A binder at this site must cover small nonpolar patches while accommodating the charged and polar groups between them, across both helices and loops. The target is DNA protection during starvation protein from Porphyromonas gingivalis, and the starting design is a 65-residue minibinder.

Target sequence: MKKILEVTGLKEQQVAPVVKGLSGLLADLQVYYSNLRGFHWNIRGAEFFVLHEQYEKMYDDLAGKIDEVAERILQLGGKPENRFSEYLKVAEVKEEHELVCAASTLKNVTDTLQIIMAKERAIAEVAGEAGDEVTVDLMIGFLSGQEKLVWMLSAYATK

Starting binder sequence: NRRRRLERQLLSLQYLLRLTPEYAKEKRENNAGDEEKRAEIAAEAEEEMAEITEQIAEVEEELAQ

Predicted starting complex, target first:
Amino acid sequence: MKKILEVTGLKEQQVAPVVKGLSGLLADLQVYYSNLRGFHWNIRGAEFFVLHEQYEKMYDDLAGKIDEVAERILQLGGKPENRFSEYLKVAEVKEEHELVCAASTLKNVTDTLQIIMAKERAIAEVAGEAGDEVTVDLMIGFLSGQEKLVWMLSAYATK
Amino acid sequence: NRRRRLERQLLSLQYLLRLTPEYAKEKRENNAGDEEKRAEIAAEAEEEMAEITEQIAEVEEELAQ
């Protein structure tokens, strides 16, 4: 039986850094997902109806991205992690709790997006070096939506 | 284009600068009675605001030319 990488024409040692990067991103996305759910549940104040719905839309979209990252790891011959205790050991995104205000949750989301986008750019670079154009394209797609989201959130909060 | 990207970056930095003290305020309120943690939160916010202010100045300089 042929290994998946022999069929796709990628070299295991060249994509190993891509798999490592995607594994770290997976952990960050899972912590971010959990934080967004907490924000959705606990948000209070004048912006409740908007942010309660907005945070739900965001974590629903993020669930799809988490799947894409895990499946890309598998396509590259890696093993996606599913234990939350292991995510917490490697994630740069920190768990957040007890935030109920629009400004504080928006700050956390923006900081989180900065961490995630920086990691995605780093992954795109190593994927490009490996000839892994599919991973580059995946990261560019994530970055495109996240840059738009940051712009929209900052416009929302401008007074 | 380059100008529009810089303008969006500036908007995002100004946004972060406004939010950072609100985030710090809530974190300090959630840590009432822990003066060491409250001081740490305040110091981190001050450092972050200084960094954002420097980044704003850099973007404004690029936009000027």
């Amino acid at each position: 039986m042929k290994k998946i990488l022999e069929v796709t024409g990628l070299k295991e040692q060249q994509v190993a850094p891509v798999v490592k990067g995607l594994s770290g991103l997976l952990a960050d996305l899972q912590v971010y997902y959990s934080n967004l759910r907490g924000f959705h549940w606990n948000i209070r104040g004048a912006e409740f109806f908007v942010l309660h719905e907005q945070y739900e839309k965001m974590y629903d979209d993020l669930a799809g991205k988490i799947d894409e990252v895990a499946e890309r790891i598998l396509q590259l011959g890696g093993k996606p992690e599913n234990r939350f205790s292991e995510y917490l050991k490697v994630a740069e995104v920190k768990e957040e709790h007890e935030l109920v205000c629009a400004a504080s949750t928006l700050k956390n989301v923006t900081d989180t997006l900065q961490i995630i986008m920086a990691k995605e750019r780093a992954i795109a670079e190593v994927a490009g070096e490996a000839g892994d154009e599919v991973t580059v394209d995946l990261m560019i797609g994530f970055l495109s939506g996240q840059e738009k989201l940051v712009w929209m959130l900052s416009a929302y909060a401008t007074k | 284009n380059r100008r529009r990207r810089l303008e969006r970056q500036l908007l995002s930095l100004q946004y972060l600068l406004r939010l950072t003290p609100e985030y710090a305020k809530e974190k300090r309120e959630n840590n009432a009675g822990d003066e060491e943690k409250r001081a740490e939160i305040a110091a981190e916010a001050e450092e972050e605001m200084a960094e954002i202010t420097e980044q704003i100045a850099e973007v404004e300089e690029e936009l000027a030319q």

All structures and binding outcomes here are computed, not measured. Each candidate is compared with the parent, the best design so far. Residues cited with numbers of 96 and above are the target's, and the rest are the binder's. Mutations lie in the binder's first helix unless stated otherwise.

Q: Binder Leu19 rests against target Ala103, Leu106 and Lys107. What does L19F do?

A: The candidate is predicted to bind worse. It has no reliable placement on the target, so its contacts are unknown. The larger ring may be hard to accommodate in this parent.

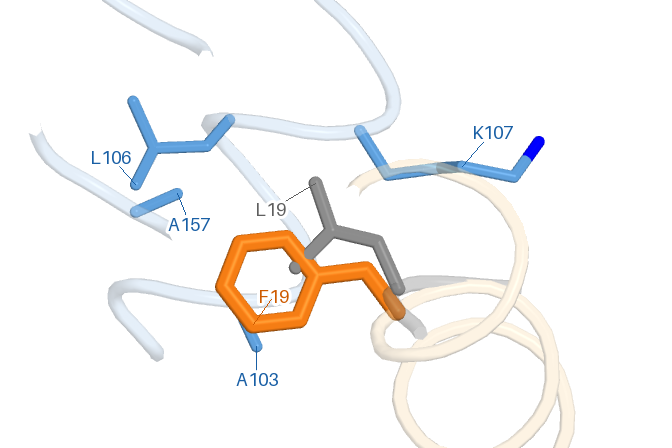
L19F near target Ala103, Leu106 and Lys107, with the old side chain gray, the new one orange and target residues blue. These views use one predicted model apiece and draw its polar contacts as dashes; only those that persist from model to model count as bonds in the text.

Q: Leu16 lies against target Lys107 and Thr110, and Glu22 against Ala103. How do L16M and E22V fare together?

A: A weaker binder is expected. The modelled arrangement is uncertain, and the loss cannot be assigned to either mutation.

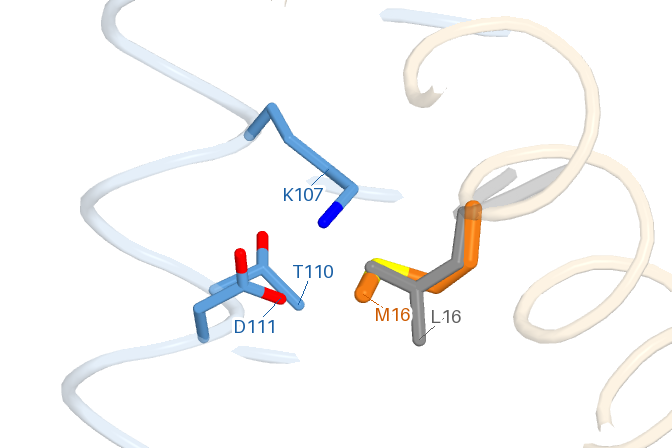
L16M beside target Lys107, Thr110 and Asp111.

Q: Glu26 touches target Leu99, Cys101 and Ser104, and hydrogen-bonds to Ser104 and the Val100 backbone. Asn30 bonds to the Glu98 backbone. What follows from E26I with N30F?

A: Predicted binding is worse, with no dependable pose. Neither new side chain can form those hydrogen bonds, a plausible cost, though their separate effects are unknown.

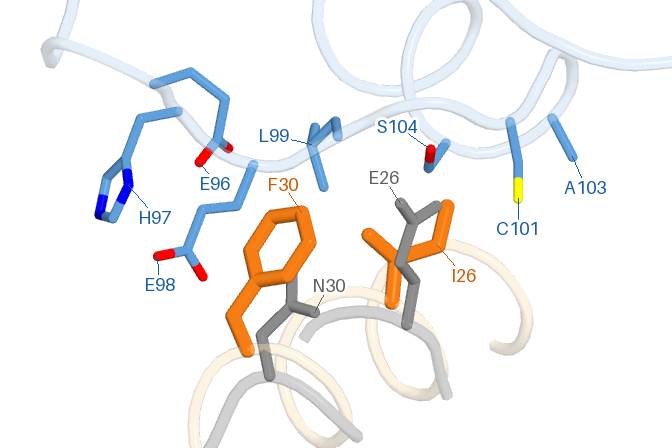
E26I and N30F laid onto the parent's pose, near target Glu98, Leu99, Cys101 and Ser104.

Q: Next to Glu26 and its loop contacts, Lys27 forms a salt bridge with target Glu96. What about E26V plus K27R?

A: This pair is expected to make a weaker binder, whose position is unresolved. Arginine keeps the positive charge, so suspicion falls on losing the Glu26 hydrogen bonds, but neither mutation is tested alone.

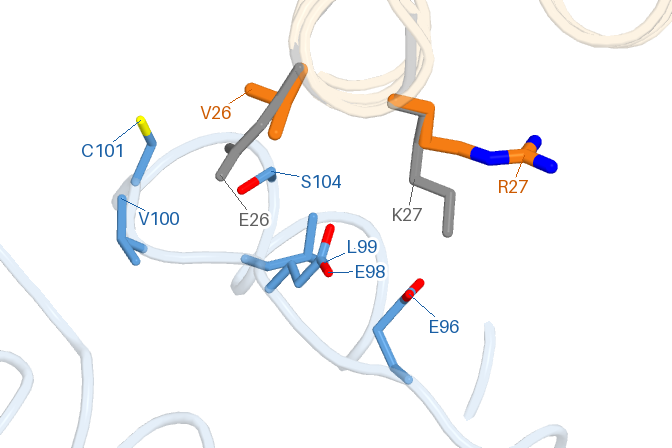
E26V and K27R overlaid on the parent's pose, with target Glu96, Val100 and Ser104.

Q: Thr20 leans on target Lys107. How does T20S compare?

A: Predicted binding is about the same, and the parent stays. Ser20 only grazes Lys107, suggesting that threonine's methyl group contributes little.

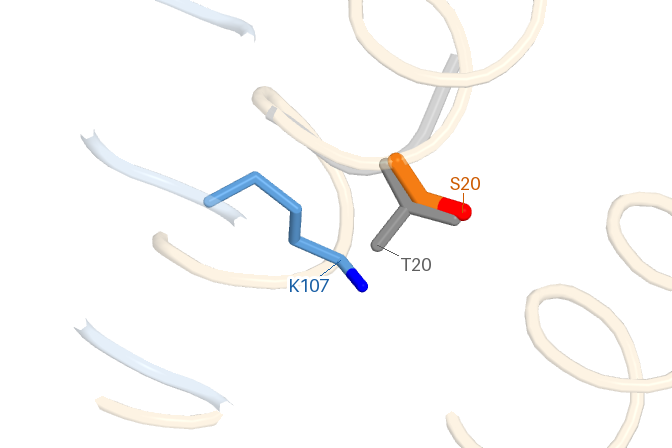
T20S next to target Lys107.

Q: Arg18 hydrogen-bonds to the backbone of target Ala157. What is the effect of R18Q?

A: The candidate is expected to bind about as well and is not adopted. Gln18 makes the same backbone bond, so the positive charge appears dispensable.

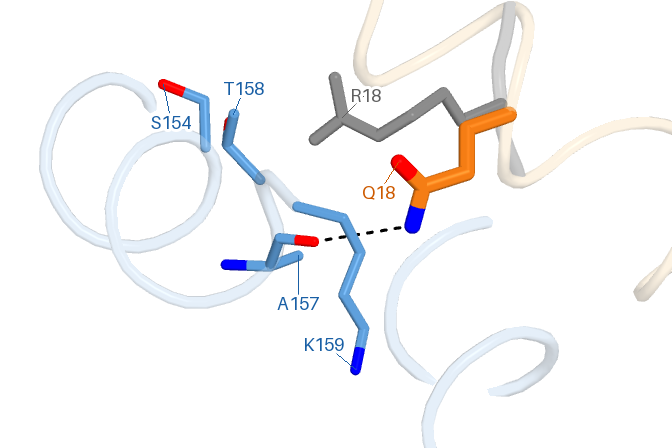
R18Q with target Ser154, Ala157, Thr158 and Lys159.

Q: What happens when L19A shortens the leucine that meets target Ala103, Leu106 and Lys107?

A: It is predicted to bind worse. No trustworthy pose emerges, but alanine is probably too small to cover this nonpolar patch.

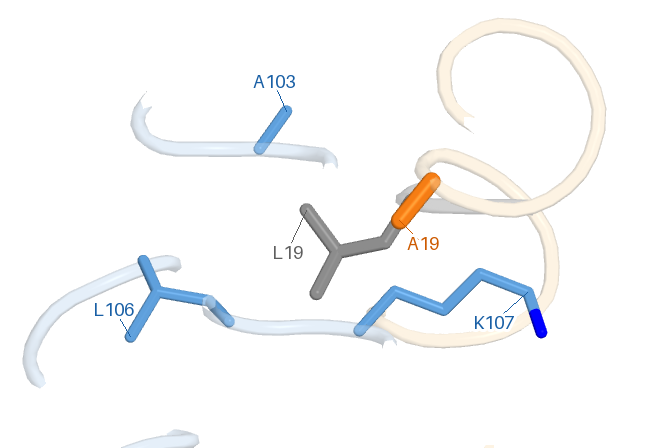
L19A facing target Ala103, Leu106 and Lys107.

Q: Leu16 contacts target Lys107 and Thr110. How does L16Q fare?

A: The result is expected to be a weaker binder, and its contacts cannot be read with confidence. Glutamine may give up nonpolar packing without gaining a compensating interaction.

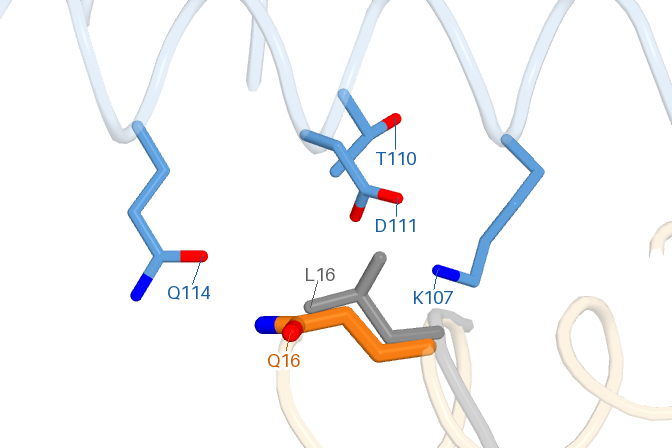
L16Q among target Lys107, Thr110, Asp111 and Gln114.

Q: Glu48, on the binder's second helix, forms a salt bridge with target Lys107 but also sits near the negative Asp111. What does E48R do?

A: The charge reversal is predicted to worsen binding. Although the geometry is uncertain, attraction to Lys107 may matter more here than repulsion from Asp111.

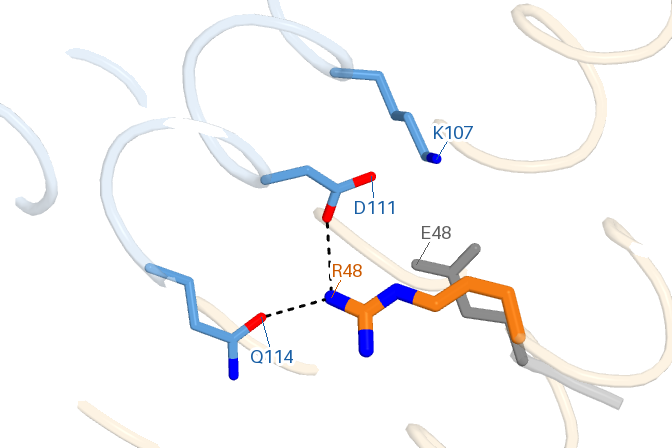
E48R near target Lys107, Asp111 and Gln114.

Q: Tyr15 hydrogen-bonds to target Thr110 and nestles against it, Leu153, Ser154 and Ala157. What comes of Y15K?

A: Binding is predicted to be worse, and the binder finds no well-defined position. A charged amine probably suits this partly nonpolar surface poorly.

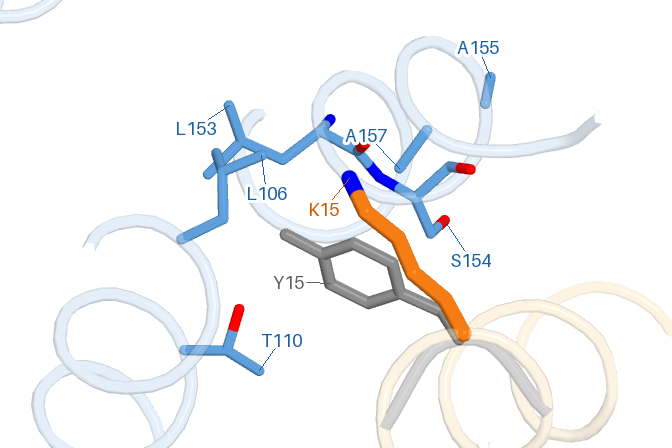
Y15K laid onto the parent's pose, by target Thr110, Leu153, Ser154 and Ala157.

Q: Lys27 pairs with target Glu96. How does K27N compare?

A: This candidate is expected to be a weaker binder. Its pose is unreliable, but short, neutral asparagine cannot replace the salt bridge, which likely explains the loss.

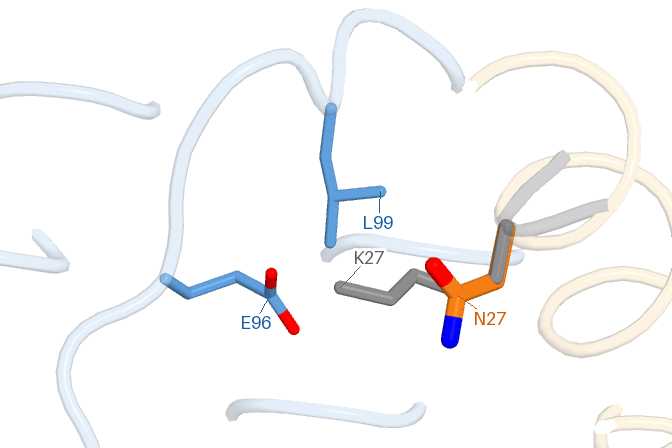
K27N superimposed on the parent's pose, near target Glu96 and Leu99.

Q: Arg8 has no steady contact with the target in this parent. What does R8H change?

A: Predicted binding is essentially unchanged, so Arg8 stays. His8 merely brushes target Trp151, apparently too lightly to matter.

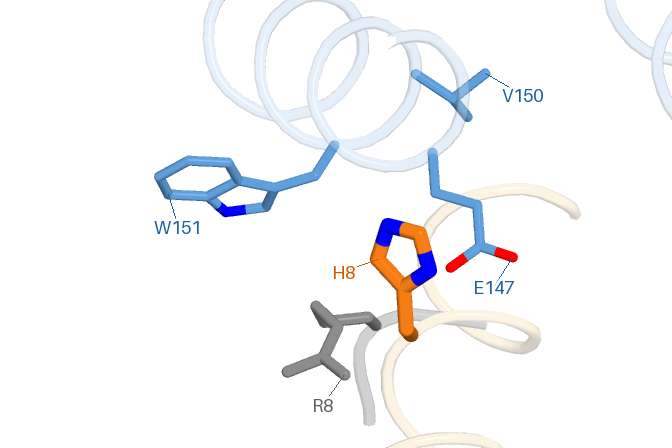
R8H with target Glu147, Val150 and Trp151.

Q: Ser12 makes only glancing contact with target Val150 and Ser154. What follows from S12V?

A: The candidate is predicted to bind better and becomes the parent. Val12 settles against Val150, probably turning a loose approach into useful hydrophobic contact.

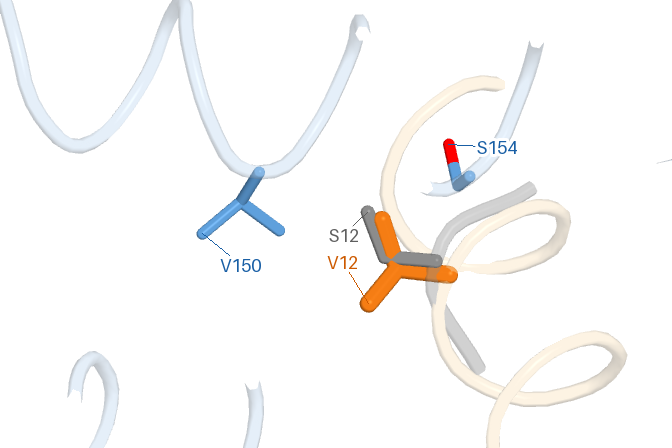
S12V beside target Val150 and Ser154.

Q: Val12 now meets target Val150, while Glu22 touches Ala103. How do V12G and E22D fare together?

A: A far weaker binder is expected, with no credible pose. Glycine removes the packing side chain, and both glycine and aspartate tend to destabilize helices. Either mutation or both could be responsible.

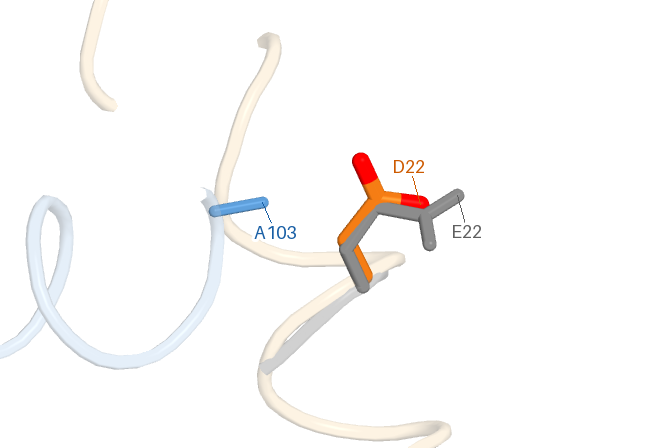
E22D next to target Ala103.

Q: Tyr23 hydrogen-bonds to target Glu96 and lies across Leu99, Ser104 and Lys107. What does Y23F do?

A: It is predicted to bind far worse. The new contacts are uncertain, but only the hydroxyl is removed, which points to an important role for the bond to Glu96.

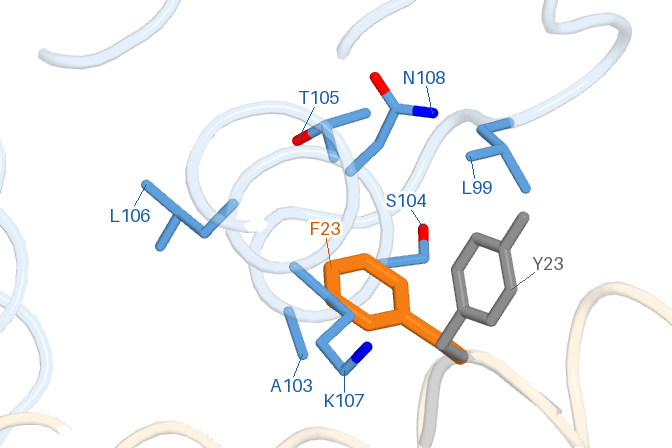
Y23F laid onto the parent's pose, with target Leu99, Ser104 and Lys107.

Q: Tyr15 bonds to target Thr110 and also touches Leu153, Ser154 and Ala157. What is the effect of Y15L?

A: This candidate is expected to be a stronger binder, and Y15L is carried forward. Leu15 lacks the hydrogen bond but still contacts Thr110, Leu153 and Ser154. Elsewhere, Arg8 gains contact with target Glu147, Leu11 with Ser154, and Val12 with Gln114. A smaller side chain that is also nonpolar may let this end of the helix sit closer.

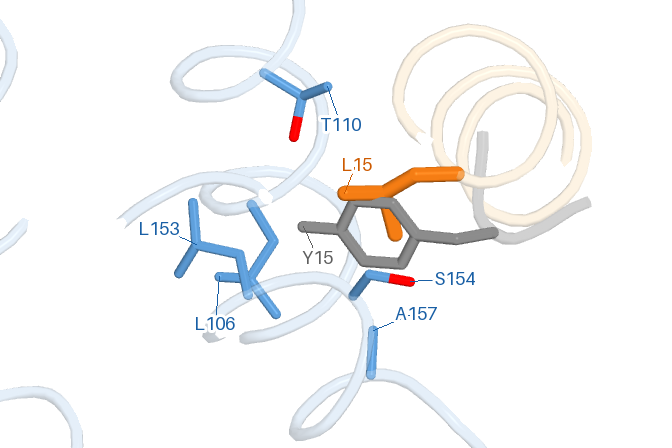
Y15L among target Thr110, Leu153, Ser154 and Ala157.

Q: Leu16 now touches target Lys107, Thr110 and Asp111, and Leu19 still meets Ala103, Leu106 and Lys107. What happens with L16R plus L19F?

A: Predicted binding improves, and both mutations enter the parent. Arg16 lies along Thr110, forms a salt bridge with Asp111 and hydrogen-bonds to Gln114, despite the nearby positive Lys107. Phe19 keeps leucine's partners and adds Thr110, while binder Leu11 loses contact with Ser154. Since L19F alone is unfavorable in the starting design, either the arginine outweighs its cost or the altered interface accommodates the ring better.

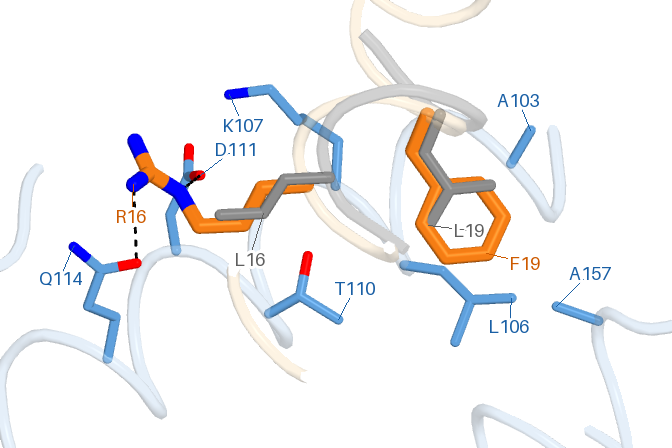
L16R and L19F with target Ala103, Leu106, Lys107, Thr110, Asp111 and Gln114.

Q: Arg8 now rests on target Glu147 in a salt bridge, close to the positive Arg121. How does R8N fare?

A: It is predicted to bind better and becomes the parent. Asn8 hydrogen-bonds to the Glu147 backbone and contacts Glu147 and Val150. This fit, with relief from Arg121 repulsion, may more than repay the lost salt bridge.

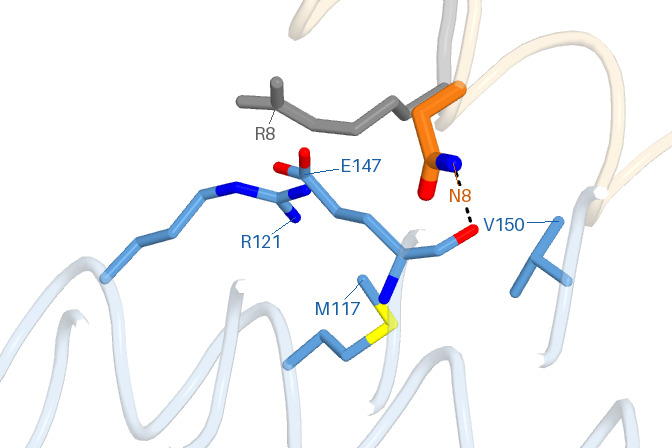
R8N near target Met117, Arg121, Glu147 and Val150.

Q: Arg16, close to target Lys107, touches Thr110, pairs with Asp111 and bonds to Gln114. What does R16M do?

A: A weaker binder is expected, so arginine stays. Met16 still touches Thr110 and Gln114 but makes neither the salt bridge nor the hydrogen bond. This single mutation suggests that arginine's charged tip contributes beyond simple packing.

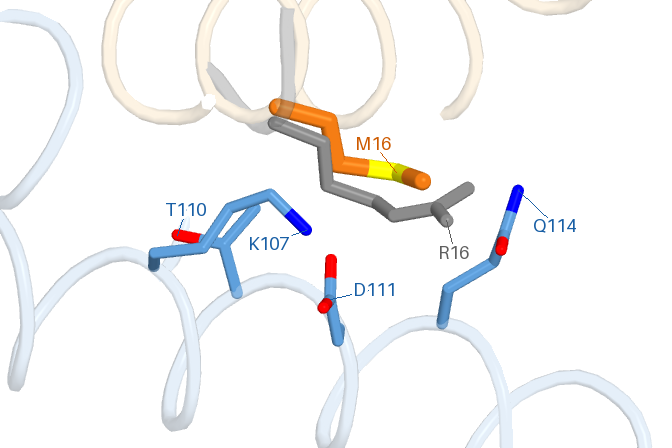
R16M beside target Lys107, Thr110, Asp111 and Gln114.

The best design overall carries R8N, S12V, Y15L, L16R and L19F. It is predicted to bind far better than the starting design, and its interface is modelled with confidence.

Final binder sequence: NRRRRLENQLLVLQLRLRFTPEYAKEKRENNAGDEEKRAEIAAEAEEEMAEITEQIAEVEEELAQ

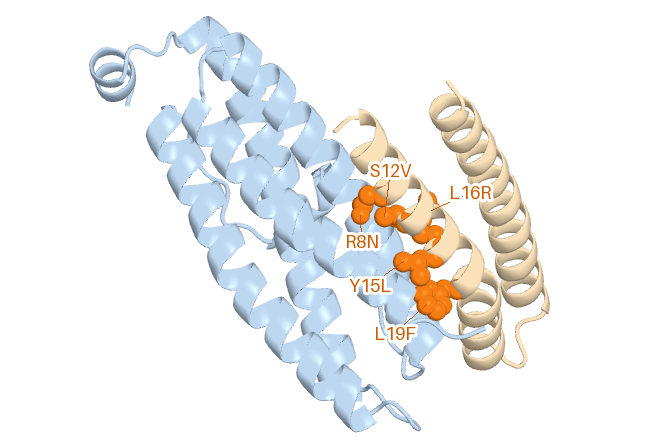
The whole final complex, with the target pale blue, the binder pale orange and side chains that differ from the start as orange spheres.

For this target, the predictions favor a helix that combines fitted nonpolar side chains with specific polar partners. Toward its beginning, they favor a neutral amide at binder position 8 for the target's Glu147 backbone, valine at 12 against Val150, and leucine at 15 against Thr110 and Leu153. In the middle, they favor arginine at 16, reaching Asp111 and Gln114, and a sizeable hydrophobic residue at 19, with phenylalanine supported only alongside Arg16 in the later designs.

Near the target's loop, the predictions favor keeping Tyr23 and Lys27 for Glu96 and, on less direct evidence, Glu26 and Asn30 for their backbone hydrogen bonds. Glu48 on the second helix supplies a partner for target Lys107, while positions 18 and 20 tolerate the polar replacements tried. The changes to avoid, as modelled, are removing the Tyr23 hydroxyl or the Lys27 charge, reversing the charge at 48, shrinking 19 to alanine, placing lysine at 15, and using glutamine or methionine at 16.